Editing a nanobody against a PaaI family thioesterase

The target was a PaaI family thioesterase from Dadabacteria bacterium, possibly one domain of a longer protein. The site lay across several strands and their neighboring loops, where hydrophobic side chains sat among polar and charged ones.

Target sequence: MIKEVENVLSGFPGYNCFACGPHNEHGLRLKFFHDQETDEVFTTISTEEHFCGWPGIVHGGVQCALVDEVSFWAMFNETRKIAFTAKIEIAYMKKVPSGTILDVRAKIREIRGRRVEVDSVIRDEDGAELVSAAVTYVFPRKETLRQILGPELLSEEFLQYVRD

Starting nanobody (VHH): EVQLVESGGGLVQAGGSLRLSCAASGRISIVFNLGWFRQAPGKERTFVARISTRKGKTYYADSVKGRFTISRDNAKNTVYLQMNSLKPEDTAIYYCAAFLNPTSTTNAAYWGQGTQVTVSS

Folding the sequences together gives this model.
Amino acid sequence: MIKEVENVLSGFPGYNCFACGPHNEHGLRLKFFHDQETDEVFTTISTEEHFCGWPGIVHGGVQCALVDEVSFWAMFNETRKIAFTAKIEIAYMKKVPSGTILDVRAKIREIRGRRVEVDSVIRDEDGAELVSAAVTYVFPRKETLRQILGPELLSEEFLQYVRD
Amino acid sequence: EVQLVESGGGLVQAGGSLRLSCAASGRISIVFNLGWFRQAPGKERTFVARISTRKGKTYYADSVKGRFTISRDNAKNTVYLQMNSLKPEDTAIYYCAAFLNPTSTTNAAYWGQGTQVTVSS
Repeated sequence: MIKEVENVLSGFPGYNCFACGPHNEHGLRLKFFHDQETDEVFTTISTEEHFCGWPGIVHGGVQCALVDEVSFWAMFNETRKIAFTAKIEIAYMKKVPSGTILDVRAKIREIRGRRVEVDSVIRDEDGAELVSAAVTYVFPRKETLRQILGPELLSEEFLQYVRD
Repeated sequence: EVQLVESGGGLVQAGGSLRLSCAASGRISIVFNLGWFRQAPGKERTFVARISTRKGKTYYADSVKGRFTISRDNAKNTVYLQMNSLKPEDTAIYYCAAFLNPTSTTNAAYWGQGTQVTVSS
């Protein structure tokens, strides 16, 4: 069964993520789905030419944002807790031409203490692996989060997504 | 939510032809492939054909390649399966399926109710 992963964070003040923000006019506005049989979270996108690095080729930083975002939602779909990206290890195996329809997906490899390891891949329509990544997330302590995000985001509604 | 409605099934003699239709409606913007699966009595559902909703690339199971043609009417959000040179082993319930990703997969997100195709010898 495929179920949409709800972006419960999109309603918080100041939320305007360029990858998944539904109201970011300049962003990717990604929507995520969970495949319950494979336990993967995925999104599908074809990027416009203005996201290129070299002419006609999607910028490597945009590819990195895709693997980070799908990995975050794979982690969040399981844990229901926010986390910060601590490390991204990414391999660019084949070029990604602008306009390529991309299957971007991730699966949790391990949850250990305050860290979550997530594996992700970008494939083209033929199933060829274009990009692979391993992403490490860390659950921030509440005090650290308060210092970074400020008091407006520490509402009772937001704190339900903060790990003790 | 995506709704899929199949039509065009029926009884046909071996060597004959049928054309199946699948009308898609609802949240069509998230659908990246439309396709057909079939399930013979007592057997598992198997892939038949699919077509990309973006670029129109087609894919076929080996058992139907050269005999079946999948096509799409973008204006009507309708997918067709032209089935020629039908054989008794093509007898099955044919299901329309919608996929939220561009690659071949066994995990369709949405299914139609199916239409019966019976090929008599």

Residues are numbered sequentially along each chain, not by an antibody scheme. All structures and outcomes were computed, not measured, with each effect judged by comparing predicted interfaces. Each candidate was made from the best design so far and compared with it.

1. The first edit was S52N in the binder's CDR2, where serine only grazed target E125. The candidate ranked lower than the starting design and was dropped. It could not be placed reliably on the target, so its contacts were unknown. The larger asparagine may have crowded a tight spot.

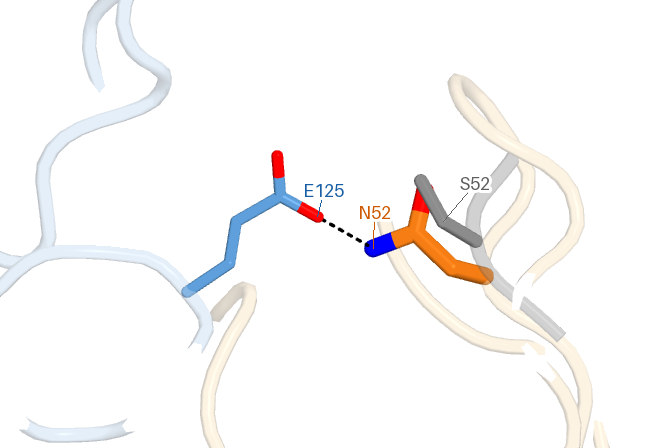
S52N near target E125, with the old side chain in gray, the new one in orange and the target's residues in blue. Dashes in these pictures mark polar contacts in a single prediction; the text goes by what most predictions agree on, which may be fewer bonds.

2. N101K changed a CDR3 asparagine that rested against target F42 and hydrogen-bonded to target D103. This was predicted to weaken binding greatly, and no dependable binding geometry emerged. Lysine might seem a natural partner for an aspartate, but it was probably too long for this spot, and target R105 nearby could have repelled it.

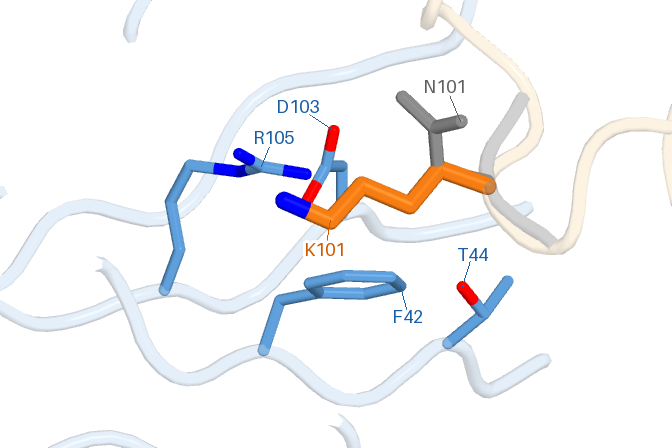
N101K laid onto the earlier design's pose, with target F42, T44, D103 and R105.

3. N101D gave the opposite charge to the same residue, the neighbor of target F42 and D103. The modelled interface deteriorated, and the binder's placement was again uncertain. Aspartate is about the size of asparagine, so the likely trouble was replacing a hydrogen-bond donor with a negative charge facing target D103.

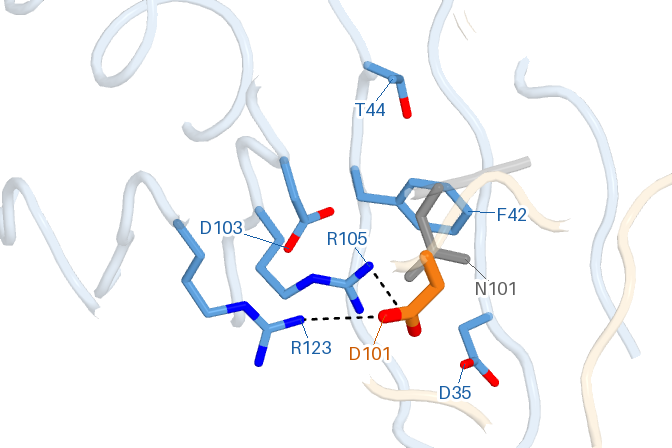
N101D with target D35, F42, T44, D103, R105 and R123.

4. This candidate combined Y59H in CDR2 with P102A in CDR3. The tyrosine had brushed target E125 and D126, while the proline lay against target T44, I101, D103 and E125. The pair scored far below the starting design and gave no trustworthy complex. Losing proline's packing and its stiffening of the loop was a plausible cause, though Y59H could have contributed.

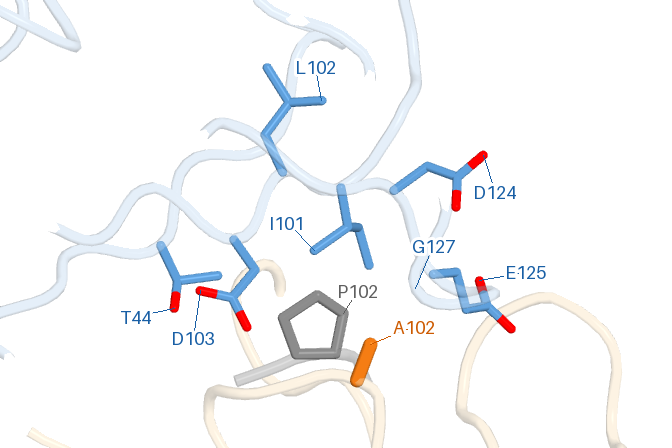
P102A with target T44, I101, D103, E125 and nearby residues.

5. N101T and P102R replaced adjacent CDR3 residues: the asparagine bonded to target D103, and the proline nestled between target I101 and E125. The candidate was predicted to bind much worse, with its position unresolved. Arginine may have been too bulky for the proline's place despite the acids around it. Threonine's own effect could not be separated out.

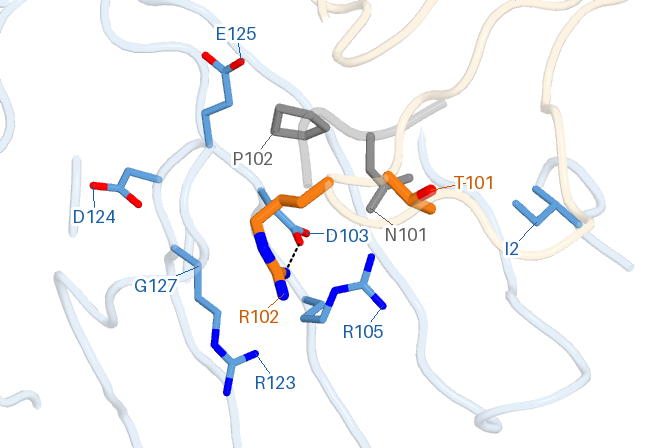
P102R and N101T with target D103, R105, R123, D124 and E125.

6. Next came N101S with T103L, both in CDR3. The asparagine had contacted target F42 and D103, and the threonine had leaned on target E125. The modelled interface improved greatly, making this the best design so far. Binder S101 kept both the F42 contact and the hydrogen bond, while binder L103 lay against target D103 and R123. Serine apparently did the same job in less space, and leucine may have covered the nonpolar stems of those charged side chains. Neither edit was tested alone.

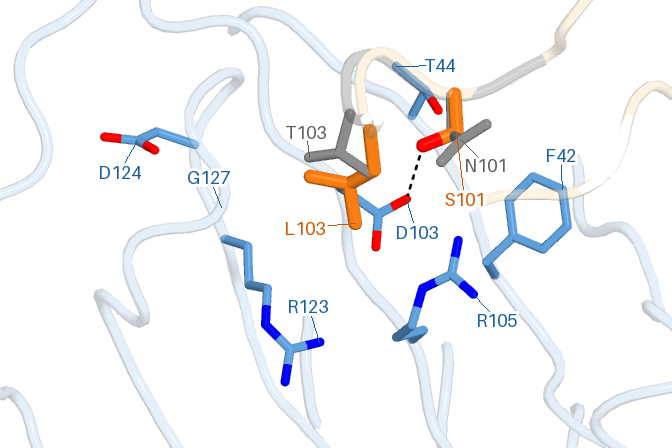
T103L and N101S with target F42, T44, D103, R105 and R123.

7. S52G removed the CDR2 side chain that had skimmed target E125. The candidate ranked higher, so glycine was carried forward with S101 and L103. It made no lasting contact with the target, so contacts did not explain the gain. Given the earlier result with asparagine, extra room or backbone freedom may have helped the loop settle.

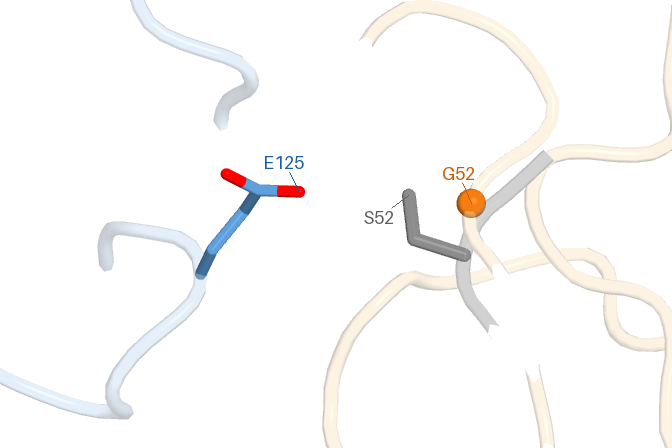
S52G beside target E125.

8. L103D and T106F were tried together in CDR3. The leucine had covered target D103 and R123, and the threonine had touched target F42 and hydrogen-bonded to target R105. The candidate scored far below the best design so far and could not be positioned with confidence. Either edit might have been responsible: aspartate put a negative charge near target D103, and phenylalanine replaced a hydrogen-bonding group with a bulky ring.

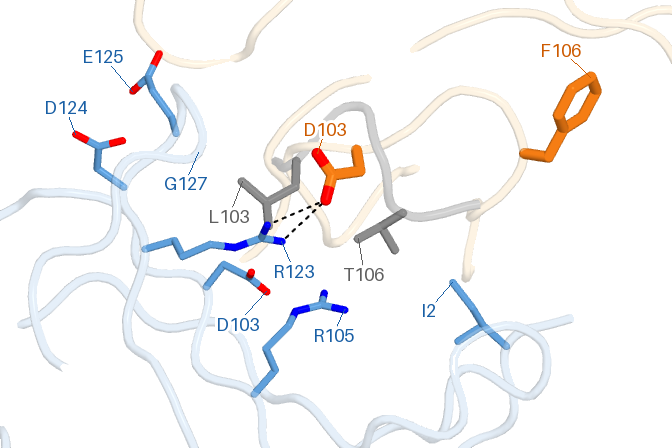
L103D and T106F with target I2, D103, R105, R123 and E125.

9. In CDR1, S29F changed a serine with no consistent target contact, and I30N changed an isoleucine that sat against target F33. Together they were predicted to weaken binding sharply, leaving the arrangement of the complex in doubt. A polar amide is a poor substitute for isoleucine against an aromatic ring, although the added phenylalanine may also have interfered.

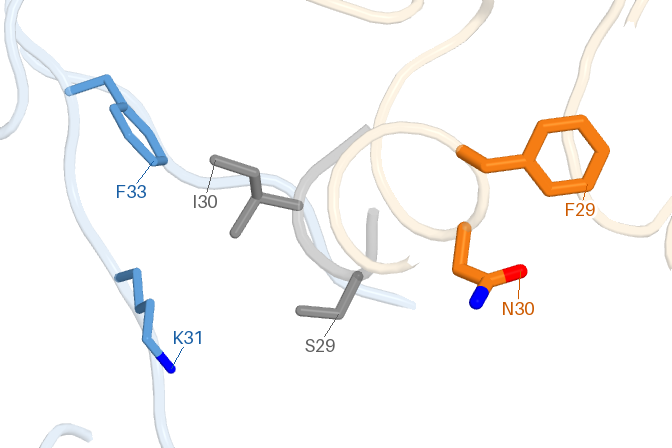
I30N and S29F laid onto the earlier design's pose, with target K31 and F33.

10. S29D and F32W were also in CDR1. The serine had no stable partner on the target, and the phenylalanine lay on target T44 and I101. This candidate was predicted to bind better and became the best design so far. Binder D29 formed a salt bridge with target K31, and binder W32 kept the old contacts while reaching target I45 and S46. Both the charge pairing and the broader ring could have helped, in unknown shares.

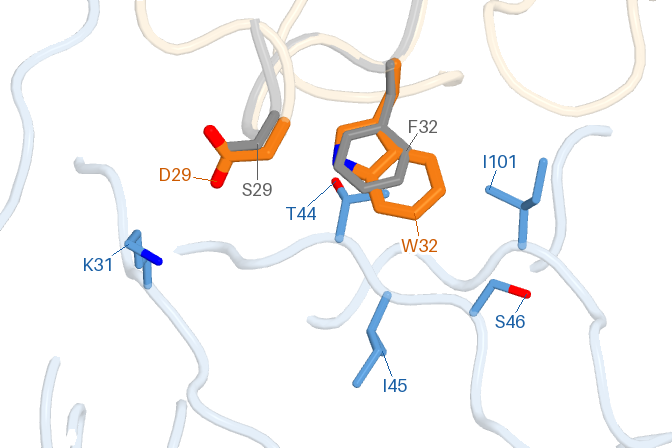
F32W and S29D with target K31, T44, I45, S46 and I101.

11. L100T shortened a CDR3 leucine that pressed against target F33 and F42 and made a backbone hydrogen bond with target T44. The modelled interface deteriorated badly, and no reliable placement was found. Threonine has the same backbone groups, so the likely cause was a side chain too short and polar to fill the space by those aromatic rings.

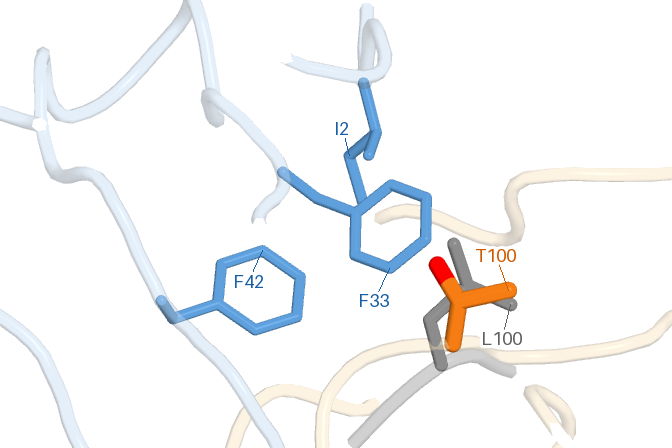
L100T laid onto the earlier design's pose, with target I2, F33 and F42.

12. L100Y and L103Y swapped two CDR3 leucines for tyrosine, the first at target F33 and F42 and the second at target D103 and R123. The candidate ranked far lower, with no well-defined complex. A long, rigid ring may not have fitted where leucine did, at one position or both.

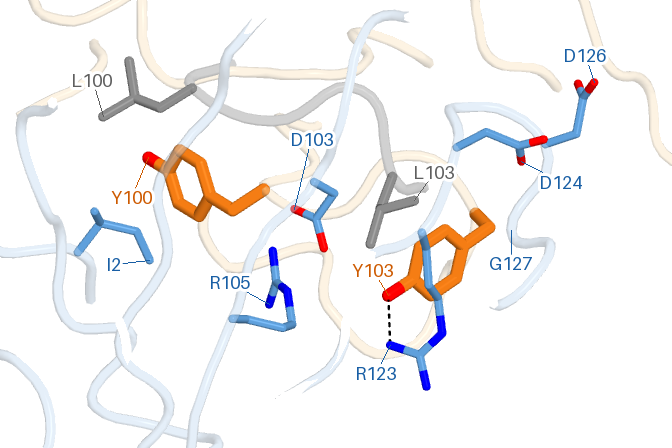
L103Y and L100Y with target I2, D103, R105, R123 and D126.

13. W32F and L103T restored two starting residues. The tryptophan had spanned target T44, I45, S46 and I101, and the leucine had met target D103 and R123. The result scored far below the best design so far, and its binding mode was uncertain. With S101, D29 and G52 still present, this suggested that at least one of the larger side chains mattered to the earlier gains.

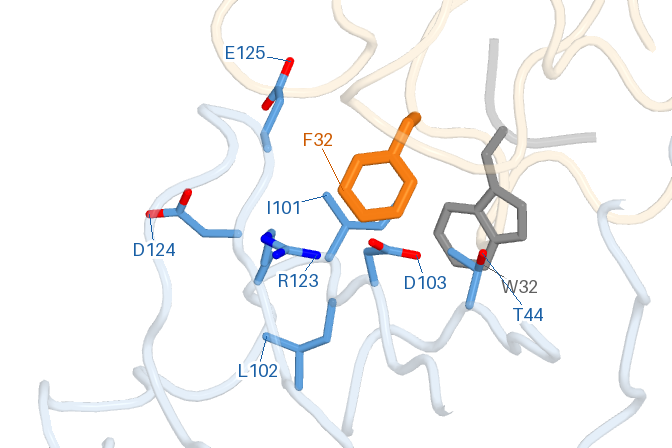
W32F with target T44, I101, D103, R123 and nearby residues.

14. W32G removed the CDR1 ring lying across target T44, I45, S46 and I101, while S101F enlarged the CDR3 serine beside target F42 and D103. The candidate was predicted to bind far worse, and its contacts could not be trusted. Glycine presumably left a gap, and phenylalanine could not supply serine's hydrogen bond. Either might have been enough.

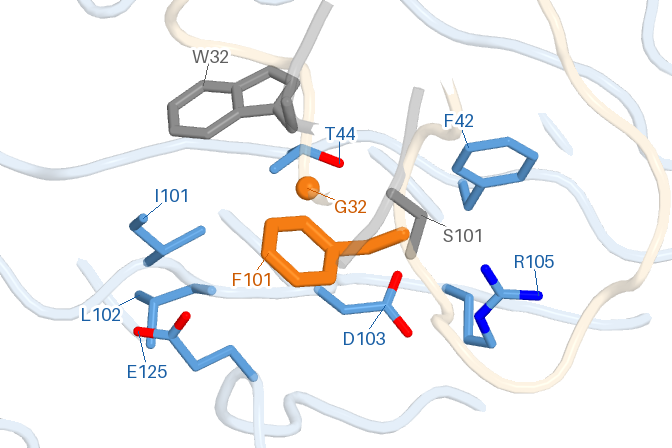
S101F and W32G with target F42, T44, I101, D103 and R105.

15. T106D changed the CDR3 threonine that touched target F42 and hydrogen-bonded to target R105. It ranked lower and was not kept. The aspartate formed a salt bridge with R105, but it also came close to target D35 and no longer lay against F42. Elsewhere, binder P102 gained contact with target D103, and binder N107 a hydrogen bond to target D35. Repulsion and lost packing apparently outweighed these additions.

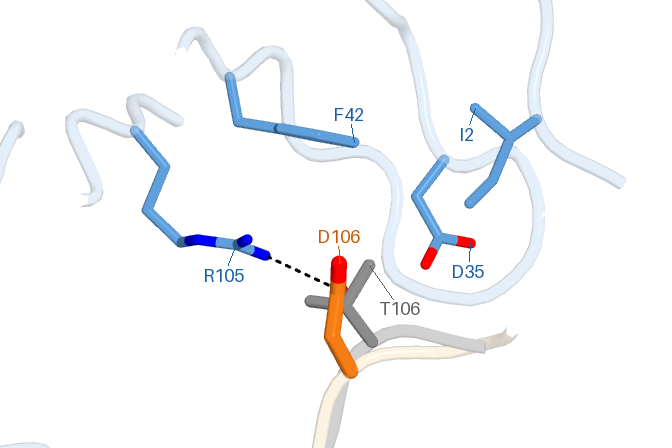
T106D with target I2, D35, F42 and R105.

The best design overall was candidate 10, carrying S29D, F32W, S52G, N101S and T103L. It was predicted to bind far better than the starting nanobody, and its interface was modelled with confidence.

Final sequence: EVQLVESGGGLVQAGGSLRLSCAASGRIDIVWNLGWFRQAPGKERTFVARIGTRKGKTYYADSVKGRFTISRDNAKNTVYLQMNSLKPEDTAIYYCAAFLSPLSTTNAAYWGQGTQVTVSS

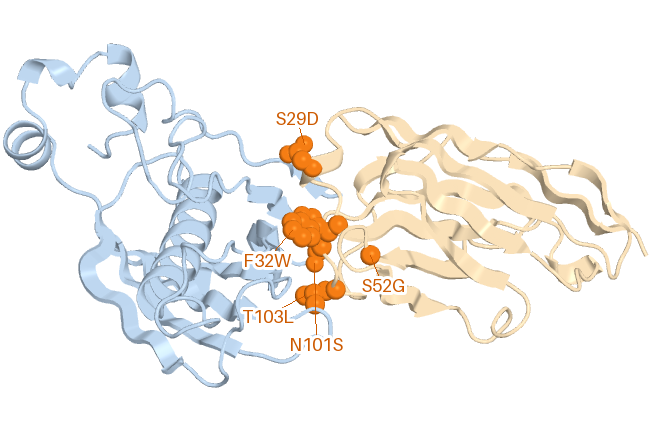
The whole final complex, with the target in pale blue, the binder in pale orange and side chains that differ from the start as orange spheres.

The predictions favored a closely fitted hydrophobic center. Binder L100 against target F33 and F42 had the most direct support, since threonine alone in its place was very costly. Evidence from paired edits also favored binder I30 on target F33, W32 across target T44 to S46 and I101, P102 by target I101 and E125, and L103 on target D103 and R123.

Beside that center, the predictions favored small, neutral hydrogen-bonding side chains: serine at binder 101 for target D103, and threonine at binder 106 for target R105. Glycine was preferred at binder 52. Charges were accommodated toward the rim, where binder D29 paired with target K31. Binder R27 and K57 paired with target E4 and D126, though neither was varied.

The changes to avoid, on these predictions, were shrinking the hydrophobic anchors, adding bulk at binder 52 or along the CDR3 contact stretch, and placing charge at binder 101 or an acid at 106. Acidic and basic residues sat close together on that part of the target, so a charge that attracted one could easily repel its neighbor.